# Side-chain swaps in a minibinder against a Pseudomonas DUF7079 protein

The target is a DUF7079 domain-containing protein from Pseudomonas.

Target sequence: MTPEQRHNVRALLSESFVDSWVDYAWIARELEPFDLAELKRIFYEEVAPVCYYNIVAPVPPVWTGFEPVSLNEEIEELLEARRRNPLRRHWDRLWAATWIRLWSQECWDAIHQACLAQRQA

Starting binder sequence: MTKQEKLEKVVKDHRENTDAFRIGLIILVAVATATLKAKGYSDEKTDEIVDALSQGYKALFKQVIAELRKAYAEIAKLPN

All structures and binding effects described here are predicted by computation, not measured in a laboratory.

1. The first mutant swaps binder Thr18 to Asn, which our model suggests enhances recognition of the target. Threonine, in helix 1, simply rests against target Trp99. Asparagine keeps that contact and adds hydrogen bonds to target Tyr52 and Trp99, so its amide probably suits the polar groups on these aromatic side chains. The mutant becomes the incumbent, the best design so far and the base for the next swap.

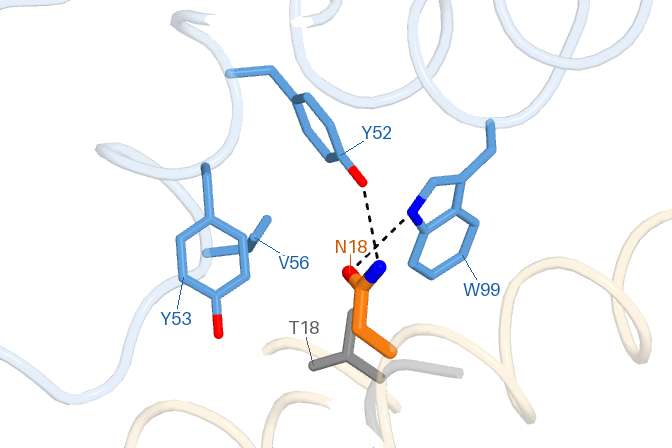
Binder Thr18 to Asn, with the old side chain in gray, the new one in orange, and target Tyr52, Tyr53, Val56 and Trp99 in blue. In every panel, a dashed line is a polar contact in that particular model; a bond that most other predictions lack is treated as absent in the text.

2. The predicted effect of swapping binder Asn18 to Phe is strongly detrimental to binding. No reliable pose emerges, but a phenyl ring cannot replace the amide's hydrogen bonds to target Tyr52 and Trp99, and it may be too bulky for the site. Asn18 stays.

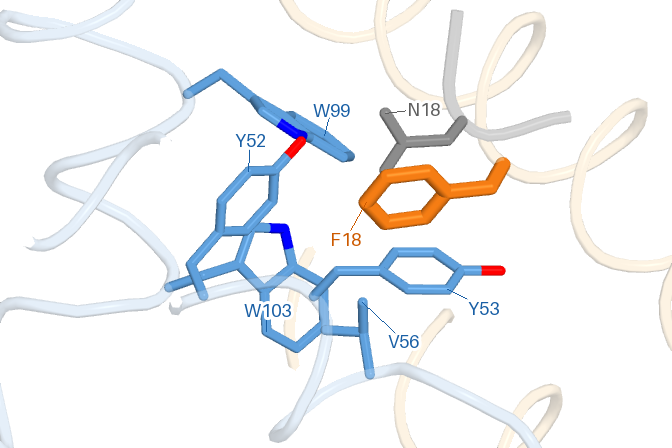
Binder Asn18 to Phe, beside target Tyr52, Tyr53, Val56, Trp99 and Trp103.

3. Introducing Leu25 to Arg into the binder sharply decreases its predicted affinity. Leucine, in helix 1, lies against target Thr98, Trp99 and Leu102, whereas the mutant cannot be placed with confidence. A long, charged side chain is probably a poor match for this largely nonpolar patch, and the swap is dropped.

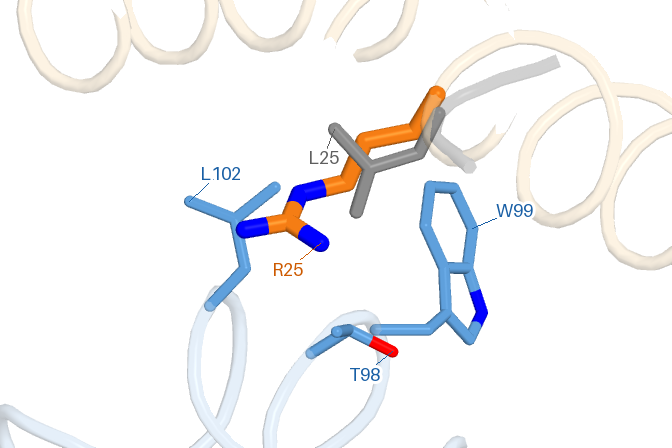
Binder Leu25 to Arg, laid onto the earlier design's pose near target Thr98, Trp99 and Leu102.

4. Our model suggests that swapping binder Leu68 to Ser improves recognition of the target. Leucine, in helix 2, only grazes target Pro58, while the smaller serine settles against it. A shorter side chain may let the helix approach this target loop more comfortably, though the contact offers only a partial explanation. Ser68 joins Asn18 in the incumbent.

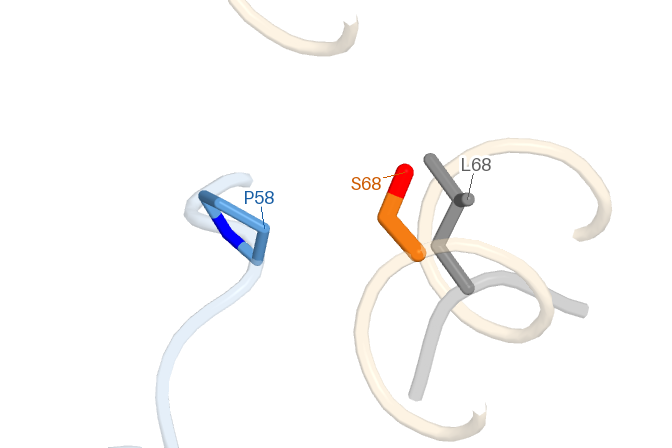
Binder Leu68 to Ser, next to target Pro58.

5. The computed effect of swapping binder Ser54 to Trp is roughly neutral. Serine, in helix 2, hardly reaches target Leu102. The indole lies against both that residue and target Thr98, but binder Ser68 loses its contact with target Pro58. The gain and the loss may offset each other, and the incumbent keeps Ser54.

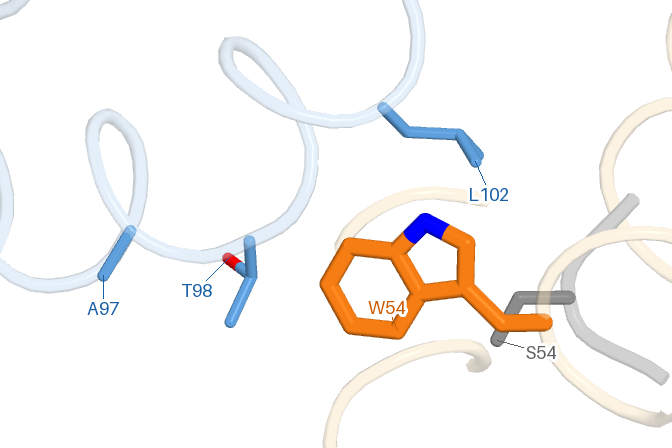
Binder Ser54 to Trp, with target Ala97, Thr98 and Leu102.

6. Introducing Phe61 to Leu into the binder greatly lowers its expected affinity. Both side chains reach from helix 2 to target Trp99 and Trp103, but in the mutant, binder Tyr57 parts from target Trp99 and binder Ser68 from target Pro58. The broad aromatic ring plausibly fits the tryptophans in a way that seats the whole helix. Phe61 is retained.

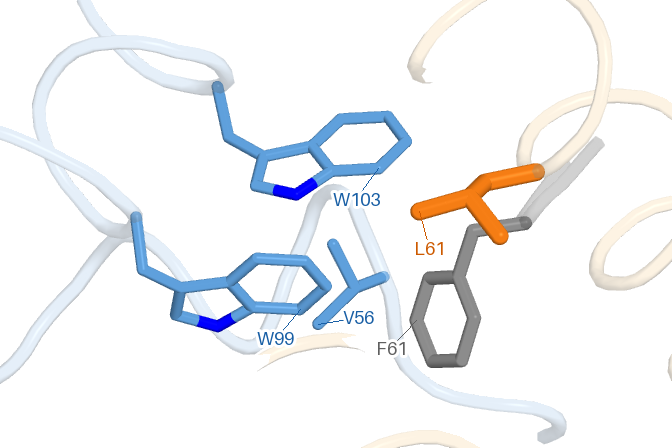
Binder Phe61 to Leu, alongside target Val56, Trp99 and Trp103.

7. Our model suggests that swapping binder Tyr57 to Asp severely hinders recognition of the target. This helix 2 tyrosine leans on target Trp99, and the mutant has no dependable pose. The likely cause is the replacement of an aromatic surface by a short carboxylate that is costly to shield from water. The incumbent stands.

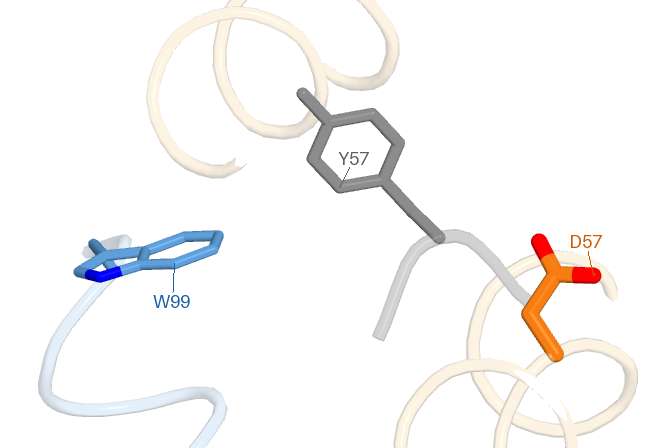
Binder Tyr57 to Asp, superimposed on the earlier design's pose beside target Trp99.

8. The modelled effect of swapping binder His14 to Tyr is detrimental to binding. Either residue, in helix 1, forms a hydrogen bond to the backbone of target Val56 and touches target Pro58. The contacts therefore do not explain the preference for histidine, which stays in place.

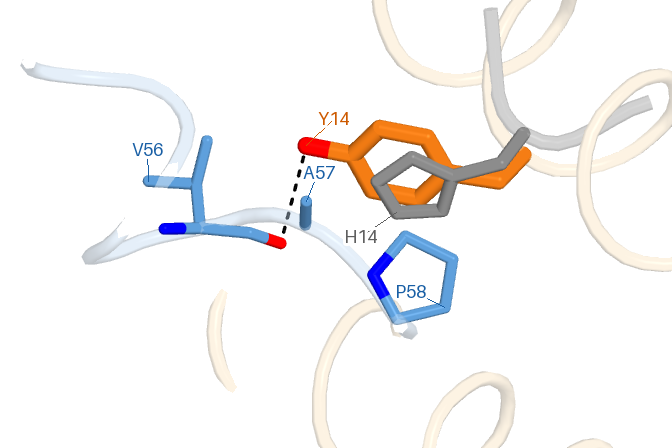
Binder His14 to Tyr, with target Val56, Ala57 and Pro58.

9. Introducing Arg69 to Pro into the binder steeply reduces its predicted affinity. Arginine hydrogen-bonds to the backbone of target Asn54, Ile55 and Ala57 and lies along target Pro58; the mutant yields no trustworthy pose. Proline cannot donate these bonds and tends to disrupt helices, so both lost anchoring and a distorted helix 2 may contribute. Arg69 is kept.

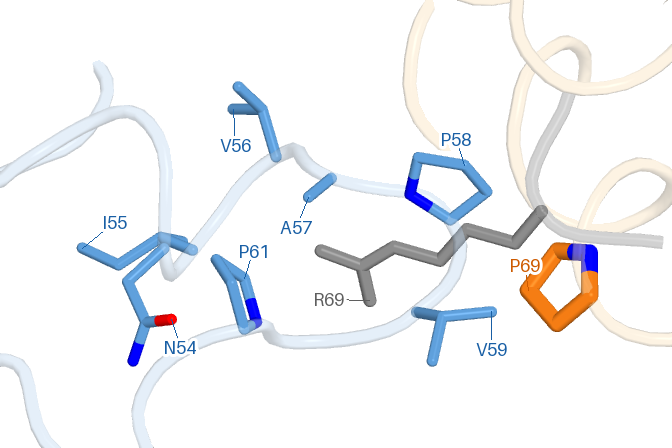
Binder Arg69 to Pro, near the target stretch from Asn54 through Val59.

10. Our model suggests that swapping binder Arg22 to Gly together with Leu25 to Phe enhances recognition of the target. In helix 1, glycine gives up most of arginine's contact with target Trp95 and Trp99, while phenylalanine takes over leucine's contacts with target Thr98, Trp99 and Leu102. Binder Ile26 now reaches target Trp91, and binder Asn18 stops packing against target Trp99 but keeps its hydrogen bond. Less bulk at one site and more at the other may improve the fit, though this mutant cannot separate the two effects. Both swaps enter the incumbent.

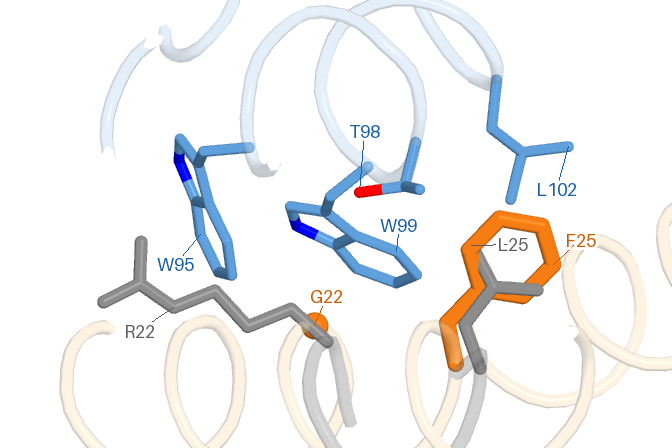
Binder Arg22 to Gly and Leu25 to Phe, with target Trp95, Thr98, Trp99 and Leu102.

11. In this new background, the predicted effect of swapping binder His14 to Tyr is unfavorable to binding. Tyrosine preserves the backbone hydrogen bond to target Val56 and the contacts with target Ala57 and Pro58, and adds packing against Val56. Binder Tyr72 also gains contact with target Pro58 and Pro60. However, binder Asn18 leaves target Tyr53, and binder Lys58 loses its salt bridge to target Glu106. These losses may outweigh the extra packing, and His14 remains.

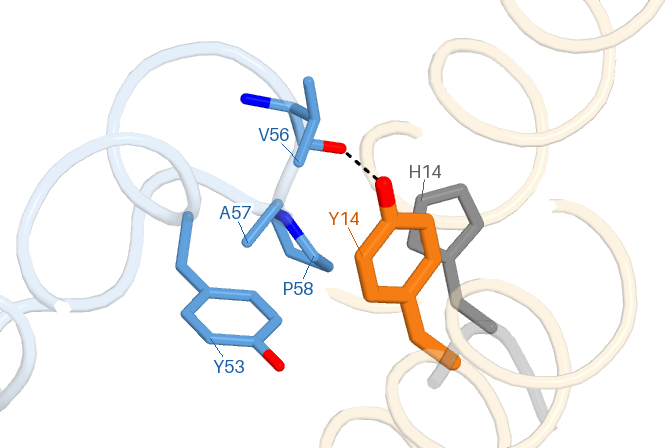
Binder His14 to Tyr, beside target Tyr53, Val56, Ala57 and Pro58.

12. Introducing Ala71 to Glu into the binder leaves its computed affinity essentially unchanged. Neither residue makes a lasting contact with the target from this helix 2 position, so the added charge probably stays in solvent. The swap is not carried forward.

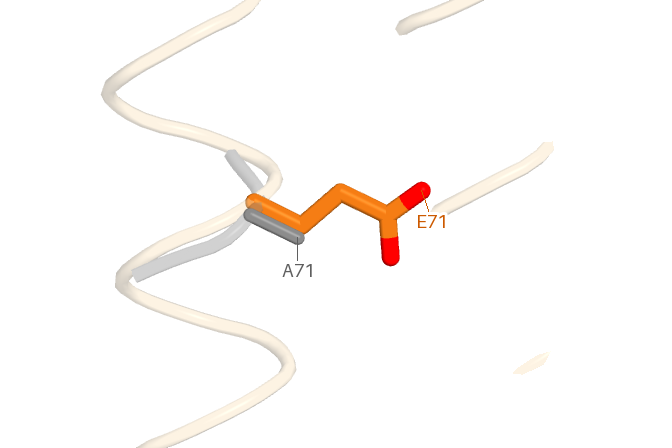
Binder Ala71 to Glu, with no target residue close enough to be drawn.

13. Our model suggests that swapping binder Phe25 to Thr has little effect on recognition of the target. Threonine still meets target Thr98 and Trp99 but falls short of Leu102, and binder Ile26 loses touch with target Leu94. The ring thus appears dispensable, which hints that the gain in mutant 10 owes something to Gly22. The incumbent keeps Phe25.

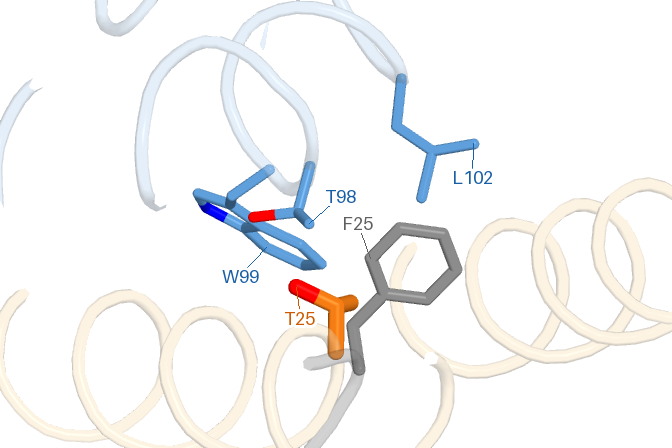
Binder Phe25 to Thr, with target Thr98, Trp99 and Leu102.

14. The expected effect of swapping binder Lys58 to Tyr is about neutral for binding. From helix 2, lysine lies against target Leu102 and Trp103, hydrogen-bonds to the Leu102 backbone and forms a salt bridge with target Glu106. Tyrosine keeps only the packing. Either its ring compensates or the polar contacts add little, a reason for caution in blaming the salt bridge in mutant 11. Lys58 stays.

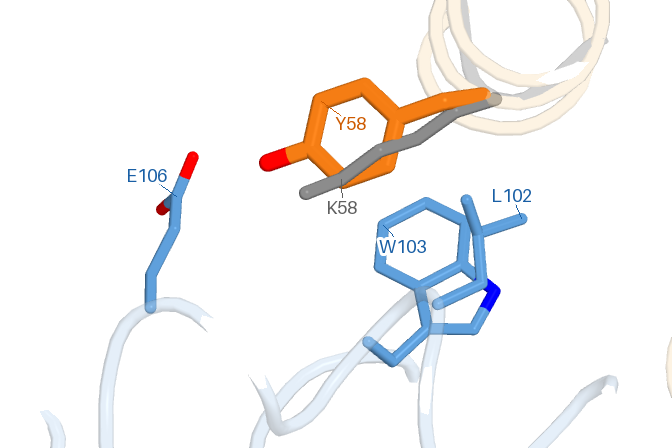
Binder Lys58 to Tyr, near target Leu102, Trp103 and Glu106.

15. Introducing Gly22 to Ile into the binder greatly decreases its modelled affinity. Glycine only skims target Trp95 and Trp99, whereas isoleucine presses on both and on Trp91. Meanwhile binder Asn18 loses its hydrogen bond to target Trp99, and binder Ile26 separates from target Trp95 and Thr98. The branched side chain seems to act as a wedge between helix 1 and the target, and it is rejected.

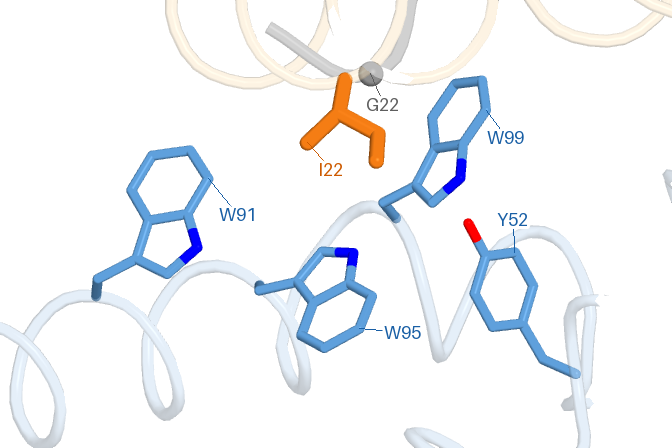
Binder Gly22 to Ile, among target Tyr52, Trp91, Trp95 and Trp99.

16. Our model suggests that swapping binder Arg15 to Val together with Phe61 to Ile hinders recognition of the target. Valine, in helix 1, loses arginine's contact with target Tyr53, while isoleucine still touches target Trp99 and Trp103. Binder Asn18 loses both its packing against target Tyr53 and its hydrogen bond to target Trp99. Mutant 6 makes the missing ring a plausible cause, but either swap could contribute, and neither is kept.

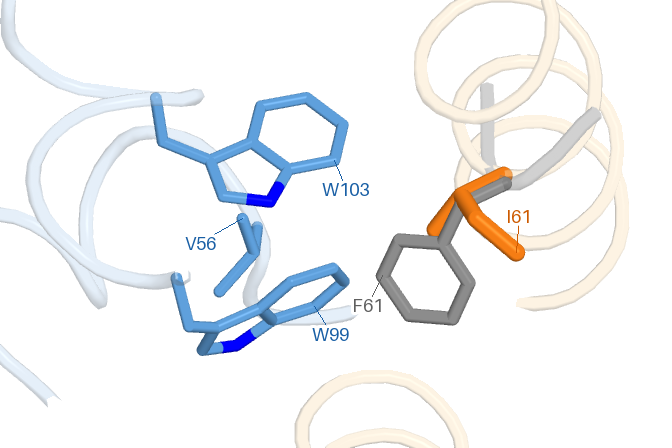
Binder Phe61 to Ile, with target Val56, Trp99 and Trp103.

17. The computed effect of swapping binder Gly22 to Trp is highly detrimental to binding. Where glycine makes almost no contact, the indole meets target Trp91, Trp95 and Trp99 and hydrogen-bonds to target Thr98. Yet binder Asn18 loses contact with target Tyr53, and binder Ile26 with target Trp95. As with isoleucine, bulk here appears to gain local contacts at the expense of its neighbors. Gly22 stays.

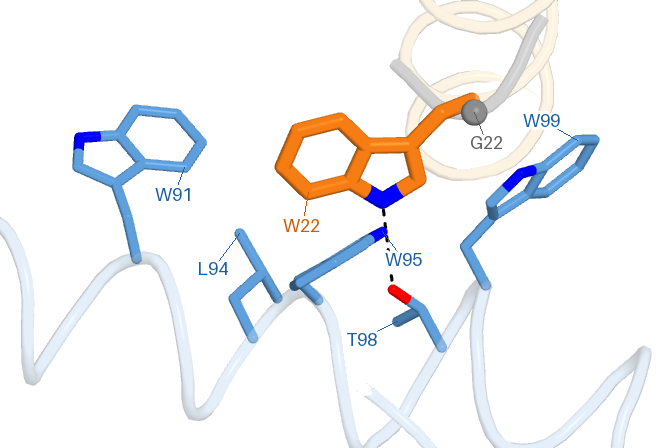
Binder Gly22 to Trp, beside target Trp91, Leu94, Trp95, Thr98 and Trp99.

18. Introducing Ile26 to Met into the binder leaves its predicted affinity about the same. Methionine retains the helix 1 contacts with target Leu94, Trp95 and Thr98 and gives up the one with Trp91. A flexible hydrophobic side chain of similar size seems an adequate substitute, and the incumbent is unchanged.

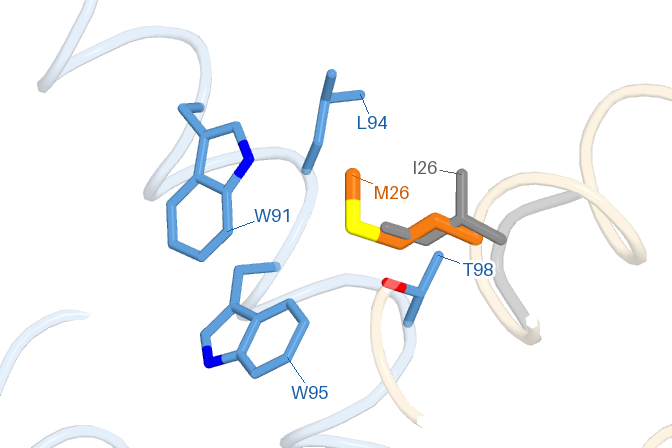
Binder Ile26 to Met, with target Trp91, Leu94, Trp95 and Thr98.

The best design overall is mutant 10, which carries Thr18 to Asn, Arg22 to Gly, Leu25 to Phe and Leu68 to Ser. It is predicted to bind far better than the starting design, and its interface is modelled with confidence.

Final binder sequence: MTKQEKLEKVVKDHRENNDAFGIGFIILVAVATATLKAKGYSDEKTDEIVDALSQGYKALFKQVIAESRKAYAEIAKLPN

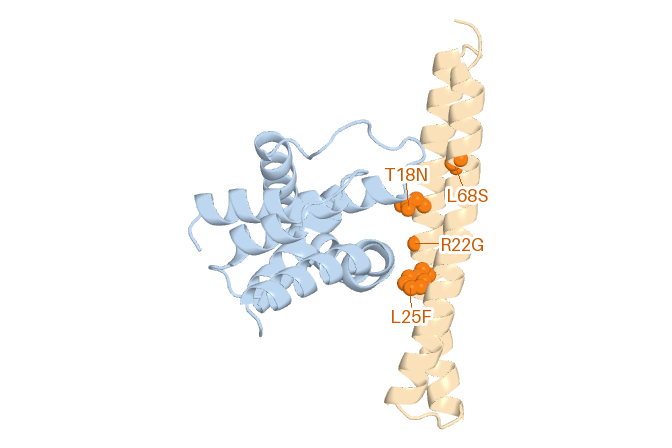
The whole final complex, with the target in pale blue, the binder in pale orange and the side chains that differ from the start as orange spheres.

Against this target, the predictions favor a binder that covers the tryptophan-rich helical surface around target Trp99 and hydrogen-bonds to the backbone leading into the target's Pro58 loop. On the helical surface, they favor aromatic rings at binder positions 57 and 61, and asparagine at position 18 to bond with target Tyr52 and Trp99. At the loop, they favor binder His14 and Arg69 as hydrogen-bonding anchors, and serine over leucine at position 68, although that serine's contact does not persist in the final model. Binder Arg15, Phe21, Lys62, Ile65 and Tyr72 also line the interface, but no mutant tests any of them alone.

The predictions also favor leaving room at binder position 22, where glycine fares far better than isoleucine or tryptophan despite touching less of the target. Other binder positions are more forgiving: 25 accepts phenylalanine or threonine, 26 isoleucine or methionine, 54 serine or tryptophan, 58 lysine or tyrosine, and 71 alanine or glutamate. The binder swaps to avoid, on these predictions, are a large ring at 18, bulk at 22, arginine at 25, aspartate at 57, an aliphatic replacement at 61, tyrosine at 14 and proline at 69.